Building a two-helix binder for a charged, helical face of TCTP

The target is a putative translationally controlled tumor protein (TCTP) from Oxymonadida, a member of a family found widely across eukaryotes. The site poses a mixed chemical problem. Its helices present a greasy strip of methionine, valine, alanine and leucine, flanked by many lysines and a few acids. A binder has to cover the strip without stranding polar groups on it, and also place charges that suit the rim. The binder is a minibinder of 69 residues that meets the site with two helices. Every structure and verdict below is a prediction model's view of the interface, not a laboratory measurement.

Target sequence: MRIYKDIFTNDEMCSDAFPLKLISSVVMEIEAKMIKEGVGDIDIGANPSSEEAEDAIQDDVVMVNNVISVFHLQETPFDKKSFMTYIKAYMKRIKEYLEKNKPERVAGFMADIQDFVKDILKRFDDFQFFTGEQMDPEAGIAIMFYKEDGITPYFYFFRDGLKEEKY
Starting binder sequence: QKKRERLMKILMKLLKLLIKLQKKRKQAKKKSKGNNGEDDEIDEEFYAFQIKELMKSMPKFKKALKKAQ

In the starting design, helix 1 of the binder lays I10, L14 and L17 along the target's P103, E104, V106, A107, M110 and A111, with R6 in a salt bridge to E104. Helix 2 brings F46, F49, Q50 and L54 to the target's M91 and M110 region, while E45 and E53 pair with the target's K88 and K95. F61 sits at the far end, by E99 and P103. This design is the first incumbent. Each variant is compared with the incumbent of its moment, and replaces it only if predicted to be better.

1. The first variant carries L14→F/D43→S/K60→R/F61→W. In the incumbent, L14 rests on the target's V106 and A107, D43 forms a salt bridge with K118, K60 forms one with E99, and F61 covers E99 and P103. Re: these four substitutions on this binder, they are predicted to bind the target much more loosely. The model no longer settles on a pose, so no new contacts can be read. One possible reason is the extra bulk of phenylalanine at position 14. The incumbent stays.

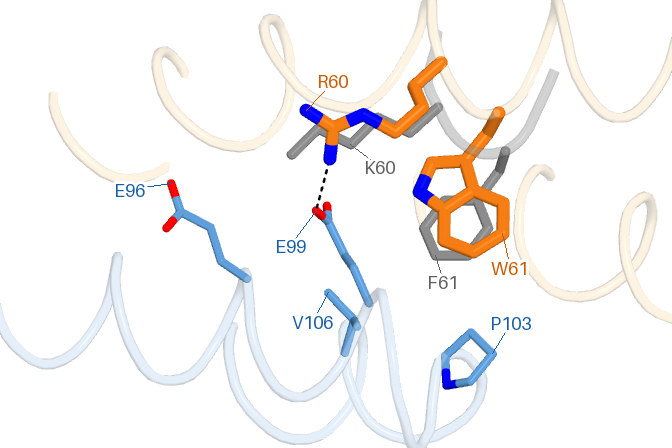
Close-up of F61→W and K60→R near the target's E96, E99, P103 and V106, with old side chains in gray, new ones in orange and target residues in blue. In every panel, a dashed line is a polar contact in that particular model; the text goes by what most predictions agree on, which may be fewer bonds.

2. Next comes F46→L/F49→I/Q50→H/L54→E. F46 touches the target's M91, Q114 and V117; F49 lies on K88 and M91; Q50 reaches M91, M110 and Q114, and its side chain hydrogen-bonds to the backbone of M110; L54 also meets M110. Predicted binding strength for this variant seems far lower than for the incumbent, which is kept. The pose is lost again. L54→E may contribute, since it points a charge at a nonpolar methionine.

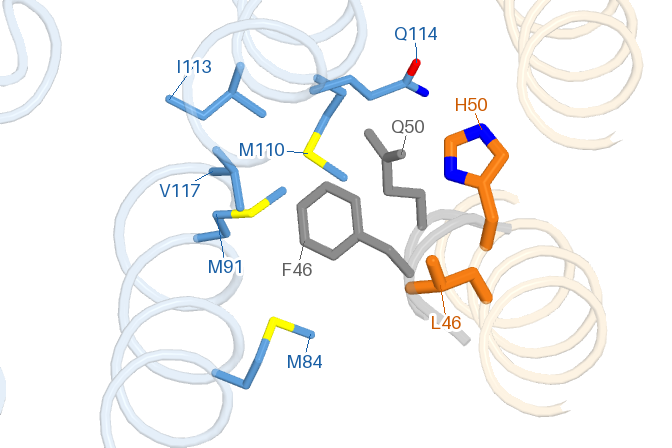
Close-up of Q50→H and F46→L, laid onto the earlier design's pose, with the target's M84, M91, M110, I113, Q114 and V117.

3. This variant returns to the same patch with F46→I/Q50→L/L54→T, starting from the contacts just described. Here's what the trio does to this binder: it raises the predicted affinity, and the variant becomes the new incumbent. I46 now meets the target's M84, V117 and K118. L50 keeps M91, M110 and Q114 but gives up the hydrogen bond, and T54 only grazes M110. Elsewhere, K13 gains A107, I42 gains L121 and D43 gains K118. A nonpolar leucine probably suits the two methionines better than glutamine does, though the three changes are not separated.

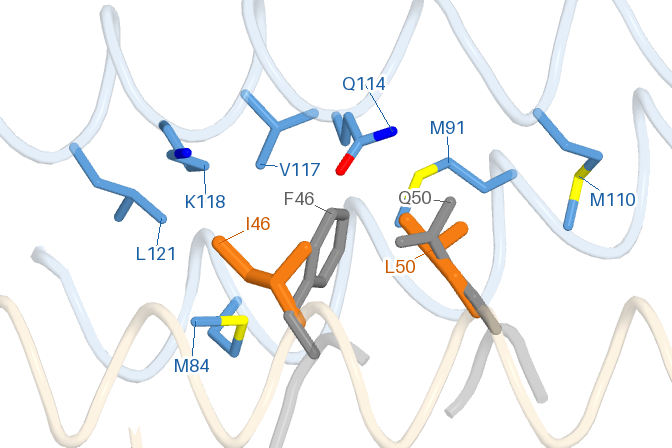
Close-up of F46→I and Q50→L with the target's M84, M91, M110, Q114, V117, K118 and L121.

4. The new incumbent is tested with I10→L/I42→L/Y47→H/E53→N. I10 sits on the target's P103 and E104, I42 on M84 and L121, and Y47 on K118, with a hydrogen bond. E53 lies against K92 and K95, with a salt bridge to K95 and a hydrogen bond from its own backbone to K95. Re: this foursome, the binder is predicted to hold the target far more loosely, and the incumbent stays. No reliable pose emerges. Asparagine lacks the negative charge that faces two lysines, which may be part of the cost.

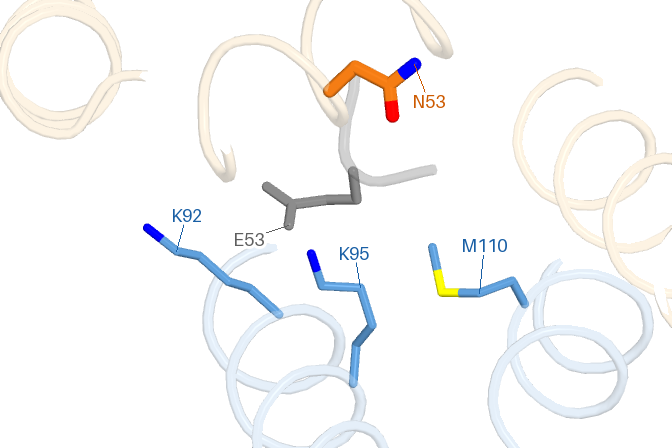
Close-up of E53→N, laid onto the earlier design's pose, with the target's K92, K95 and M110.

5. I10→L appears again, now as I10→L/I46→V/E53→P. The old residues touch P103 and E104 (I10), M84, V117 and K118 (I46), and K92 and K95 (E53). Predicted binding strength seems far lower than for the incumbent, which remains. The model cannot place the variant with confidence. Proline commonly disrupts helices, and position 53 is within helix 2, so E53→P is a plausible contributor.

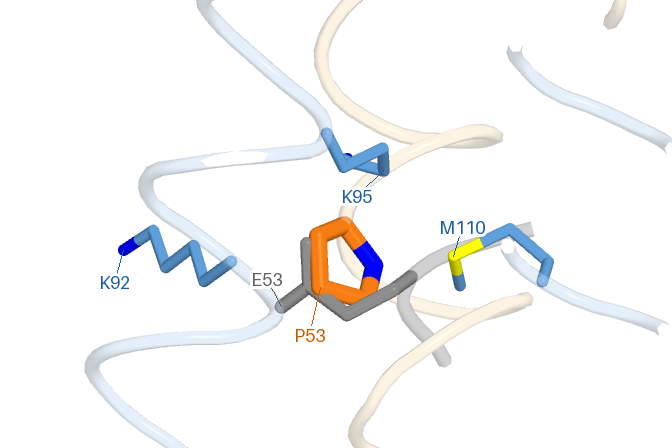
Close-up of E53→P, laid onto the earlier design's pose, with the target's K92, K95 and M110.

6. The next set is I10→V/D39→E/S57→F/F61→L. I10 and F61 both touch the target's P103, joined by E104 and E99 respectively. D39 has only a slight contact with K80, and S57 hydrogen-bonds to K95 and E99. Here's what the set does: it lowers the predicted affinity by a large margin, so the incumbent stands. V10 keeps its contacts, E39 gains a salt bridge with K122, and F57 reaches E99, P103 and V106. L61, however, holds nothing steadily, perhaps because leucine is smaller than phenylalanine and has no ring.

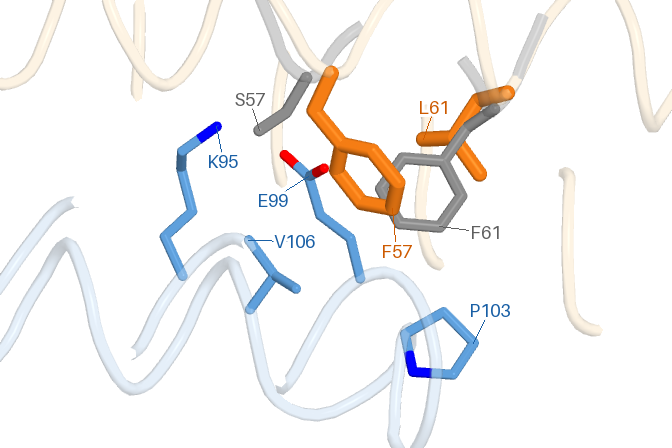
Close-up of S57→F and F61→L with the target's K95, E99, P103 and V106.

7. Here the substitutions are K13→F/I46→Q/L50→M/F61→W. K13 lies on the target's A107, I46 on M84, V117 and K118, L50 on M91, M110 and Q114, and F61 on E99 and P103. On this binder, they are predicted to weaken binding greatly, and the incumbent is unchanged. There is no dependable pose to inspect. I46→Q may hurt by putting a polar side chain where M84 and V117 offer a greasy surface.

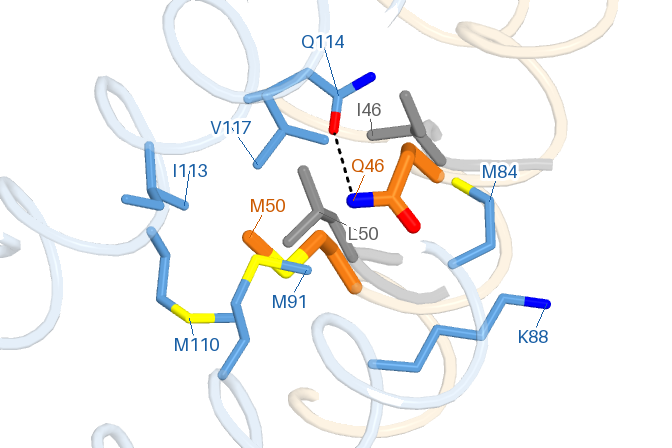
Close-up of I46→Q and L50→M with the target's M84, K88, M91, M110, I113, Q114 and V117.

8. This variant combines L21→W/I46→L/F49→L/F61→N. L21 has a marginal contact with the target's Q114, I46 covers M84, V117 and K118, F49 covers K88 and M91, and F61 covers E99 and P103. Predicted binding strength seems far below the incumbent's, so nothing is carried forward. The modelled pose dissolves. Two aromatic rings disappear at once, at 49 and 61, which may matter, but the bundle cannot show which change does the harm.

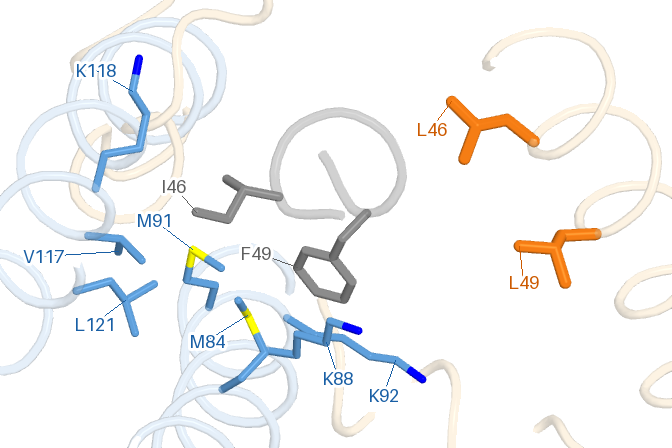
Close-up of I46→L and F49→L, laid onto the earlier design's pose, with the target's M84, K88, M91, K92, V117, K118 and L121.

9. L17→V/K24→R/M55→Q follows. L17 touches the target's M110 and A111, K24 hydrogen-bonds to Q114, and M55 has no steady contact. Here's what the trio does: it leaves the predicted affinity about the same, and the incumbent is retained. V17 touches A107 as well as M110 and A111. R24 keeps its hydrogen bond and adds a salt bridge with D115, though it also comes close to the like-charged K118. Valine is as nonpolar as leucine, which probably explains why this greasy contact survives.

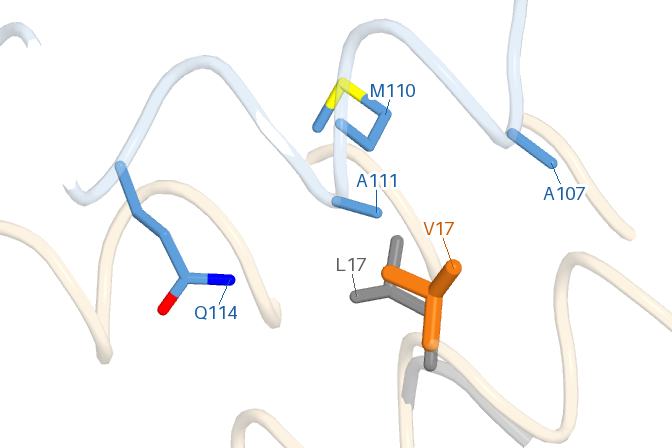
Close-up of L17→V with the target's A107, M110, A111 and Q114.

10. Now three aromatic residues enter helix 1 and one enters helix 2: I10→Y/L14→F/L17→Y/E45→Y. The helix 1 residues line the target's P103, E104, A107, M110 and A111, while E45 touches M84 and forms a salt bridge with K88. Re: this variant, it is predicted to bind the target much more loosely, and the incumbent holds. The model finds no stable arrangement. The added bulk along helix 1 is a likely strain, but losing E45's charge could contribute too.

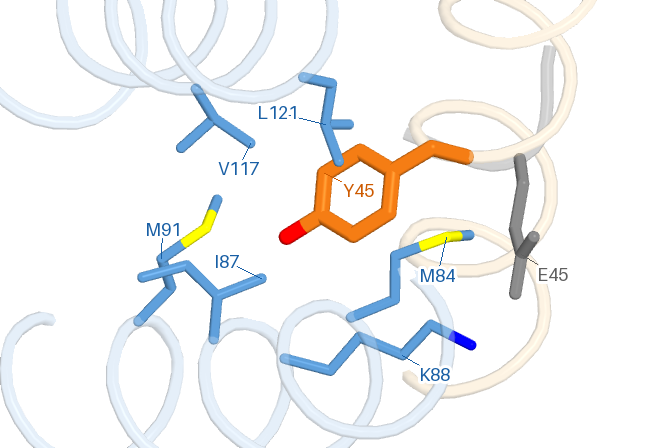
Close-up of E45→Y with the target's M84, I87, K88, M91, V117 and L121.

11. The set here is K24→R/D39→L/I42→D/D43→M. K24 hydrogen-bonds to the target's Q114, D39 only brushes K80, I42 covers M84 and L121, and D43 lies on K118. Predicted binding strength seems higher than for the incumbent, and this variant takes its place. L39 now covers K118, L121 and K122. D42 keeps M84, M43 keeps K118, and R24 adds a salt bridge with D115. The binder's E38 also gains one with K80. The nonpolar L39 probably suits L121 better than an acid does, but credit belongs to the group.

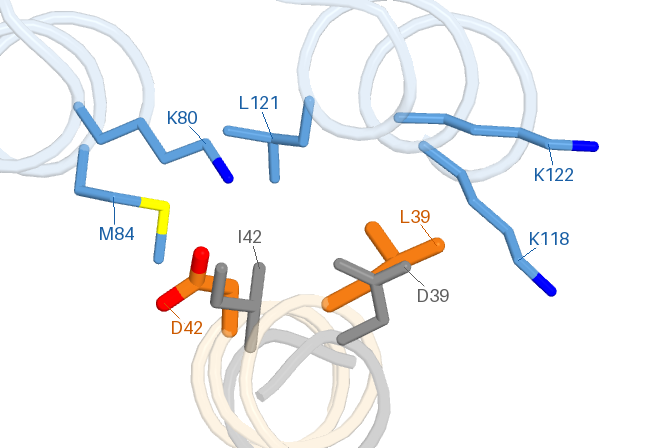
Close-up of I42→D and D39→L with the target's K80, M84, K118, L121 and K122.

12. Against the new incumbent stands R6→K/L17→W/E53→Y/S57→A. R6 forms a salt bridge with the target's E104, L17 touches M110 and A111, E53 pairs with K95 beside K92, and S57 hydrogen-bonds to K95 and E99. Here's what the set does: it lowers the predicted affinity sharply, so the incumbent stays. Once more there is no trustworthy pose. Tyrosine at 53 is normally uncharged, so the attraction to the lysines is probably reduced.

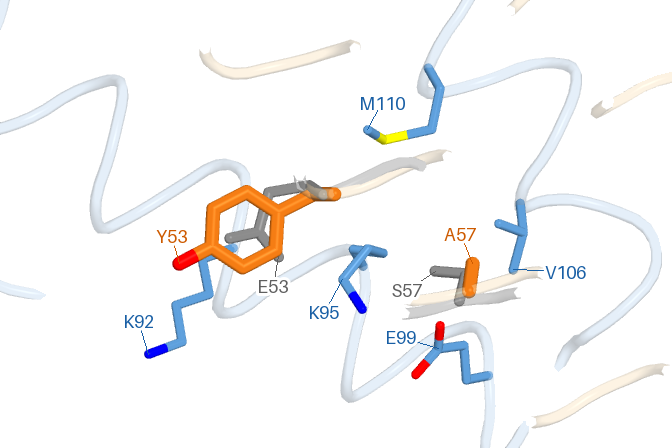
Close-up of E53→Y and S57→A with the target's K92, K95, E99, V106 and M110.

13. This one strips polar groups: R6→M/L17→V/S57→A/K60→L. R6 and K60 hold salt bridges with the target's E104 and E99, S57 hydrogen-bonds to K95 and E99, and L17 touches M110 and A111. On this binder, the set is predicted to bind about as well as the incumbent, which is kept. M6 has no steady contact and A57 only light ones, while V17 keeps its pair and L60 still rests on E99. L50 gains I113 and F61 gains V106, so greasy contact may offset the lost polar links.

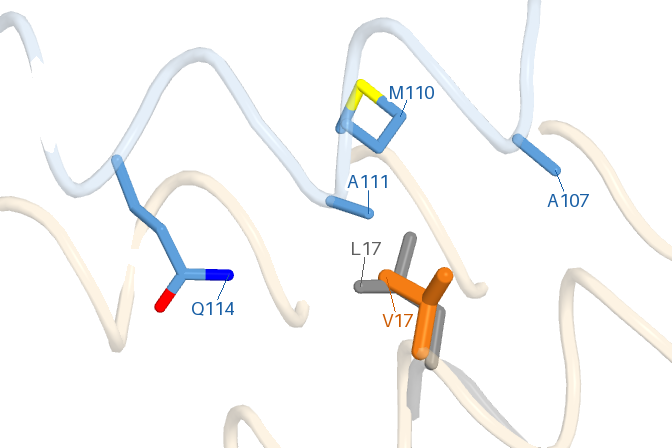
Close-up of L17→V with the target's A107, M110, A111 and Q114.

14. R6→T/R24→K/L50→M/F61→L is next. R6 pairs with the target's E104, R24 with D115 beside Q114, L50 covers M91, M110 and Q114, and F61 covers E99 and P103. Predicted binding strength seems lower than for the incumbent, which remains. K24 and M50 keep their predecessors' contacts, but T6 and L61 have no steady ones. The smaller, ringless side chain at 61 may account for part of the loss.

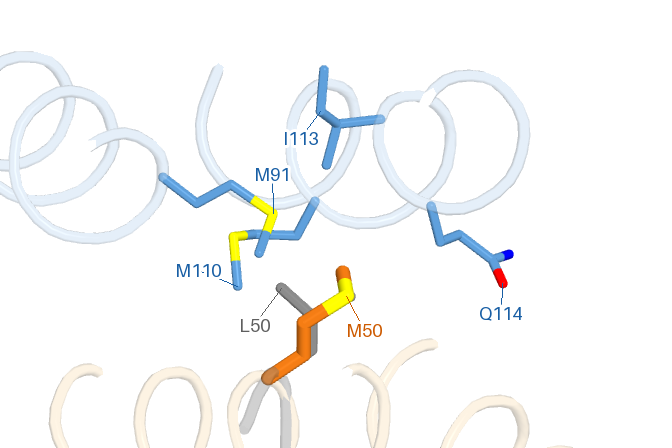
Close-up of L50→M with the target's M91, M110, I113 and Q114.

15. The substitutions are L21→V/L39→M/E53→S. L21 has a faint contact with the target's Q114, L39 covers K118, L121 and K122, and E53 pairs with K95 while touching K92. Here's what they do: they lower the predicted affinity, and the incumbent is kept. V21 and M39 reproduce the old contacts. S53 keeps the backbone hydrogen bond to K95 but loses the salt bridge and K92, as expected of a short, uncharged side chain. E38 also loses its salt bridge with K80.

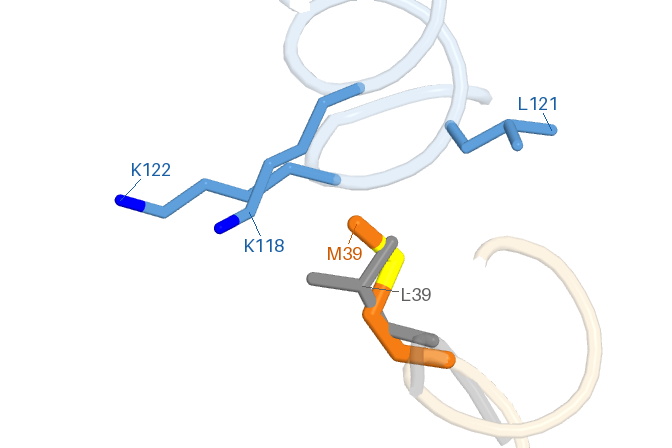
Close-up of L39→M with the target's K118, L121 and K122.

16. This variant has I10→M/F49→Y/L50→Q/E53→N. I10 touches the target's P103 and E104, F49 touches K88, M91 and K92, L50 touches M91, M110 and Q114, and E53 pairs with K95. Re: this binder, it is predicted to hold the target far more loosely, so the incumbent stands. M10 keeps its contacts, but Y49 loses M91, Q50 keeps only M91, and N53 keeps only K95, without salt bridge or hydrogen bond. Polar glutamine is probably a poor match for the methionines.

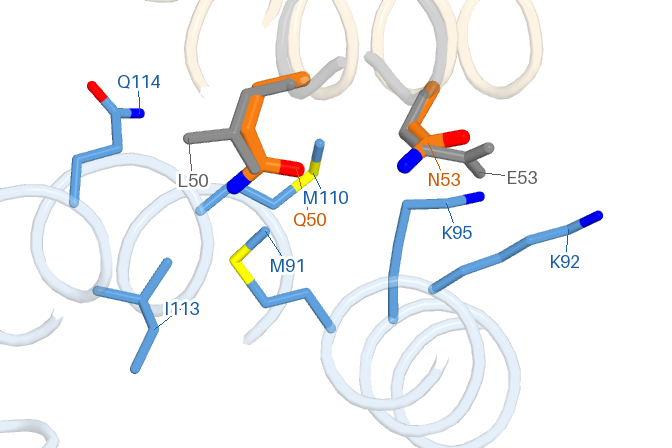
Close-up of L50→Q and E53→N with the target's M91, K92, K95, M110, I113 and Q114.

17. L17→V/M55→Q/K62→R touches the interface at one point only: L17 meets the target's M110 and A111, while M55 and K62 have no steady contact. Predicted binding strength seems about level with the incumbent's, and the incumbent is retained. V17 adds A107, and Q55 and R62 still touch nothing steadily. One small nonpolar side chain replacing another fits this quiet result.

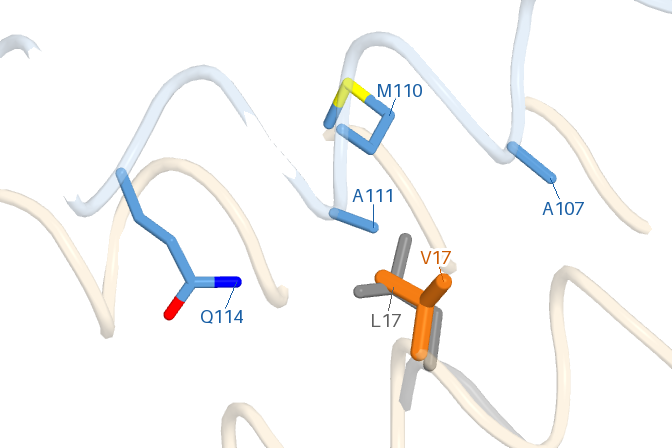
Close-up of L17→V with the target's A107, M110, A111 and Q114.

18. The set is M43→H/I46→W/F61→I. M43 rests on the target's K118, I46 on M84 and V117, and F61 on E99 and P103. Here's what it does: it lowers the predicted affinity by a large margin, leaving the incumbent in place. Yet W46 reaches M84, I87, I113, Q114 and V117, and its side chain hydrogen-bonds to the backbone of Q114. H43 adds L121 and I61 adds V106. E38 loses its salt bridge with K80, but the contacts alone do not explain so large a drop.

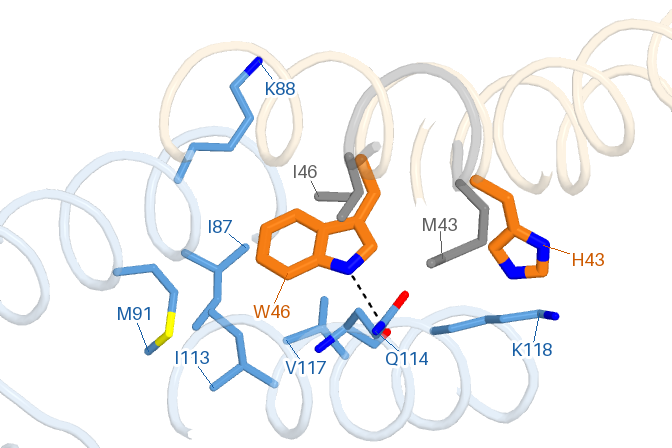
Close-up of I46→W and M43→H with the target's I87, K88, M91, I113, Q114, V117 and K118.

The overall best is therefore the variant from paragraph 11, which also carries the three substitutions from paragraph 3. It is predicted to bind far better than the starting design.

Final binder sequence: QKKRERLMKILMKLLKLLIKLQKRRKQAKKKSKGNNGELDEDMEEIYAFLIKETMKSMPKFKKALKKAQ

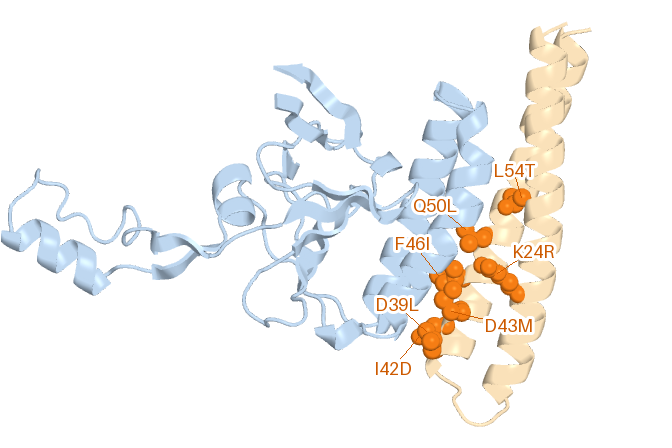
The whole final complex, with the target in pale blue, the binder in pale orange and the side chains that differ from the start as orange spheres.

What this target wants from a binder

The predictions favor a nonpolar center with well-placed charges around it. On helix 2, I46 and L50 suit the strip formed by the target's M84, M91, M110 and V117. Leucine, valine, glutamine and tryptophan at 46 all appear in losing sets, as do histidine, methionine and glutamine at 50. On helix 1, position 17 tolerates leucine or valine, while the sets with larger aromatics at 14 or 17 all fare badly.

Two positions look worth protecting. Every set that replaces E53, which faces K92 and K95, is predicted to be worse, and so is every set that replaces F61, by E99 and P103. F49 follows the same pattern in fewer trials. These changes always came with others, so the evidence is consistent rather than conclusive.

At the edge, L39 over L121 and R24 beside D115 belong to the best design, though arginine at 24 brought no clear gain in an earlier set. The salt bridges of R6 and K60 look less essential, since one variant lost both at no clear predicted cost. The predictions advise against polar side chains facing the methionines, proline within helix 2 and bulky aromatics along helix 1. They also warn against counting contacts: a larger side chain can touch more of the target and still be predicted to bind worse.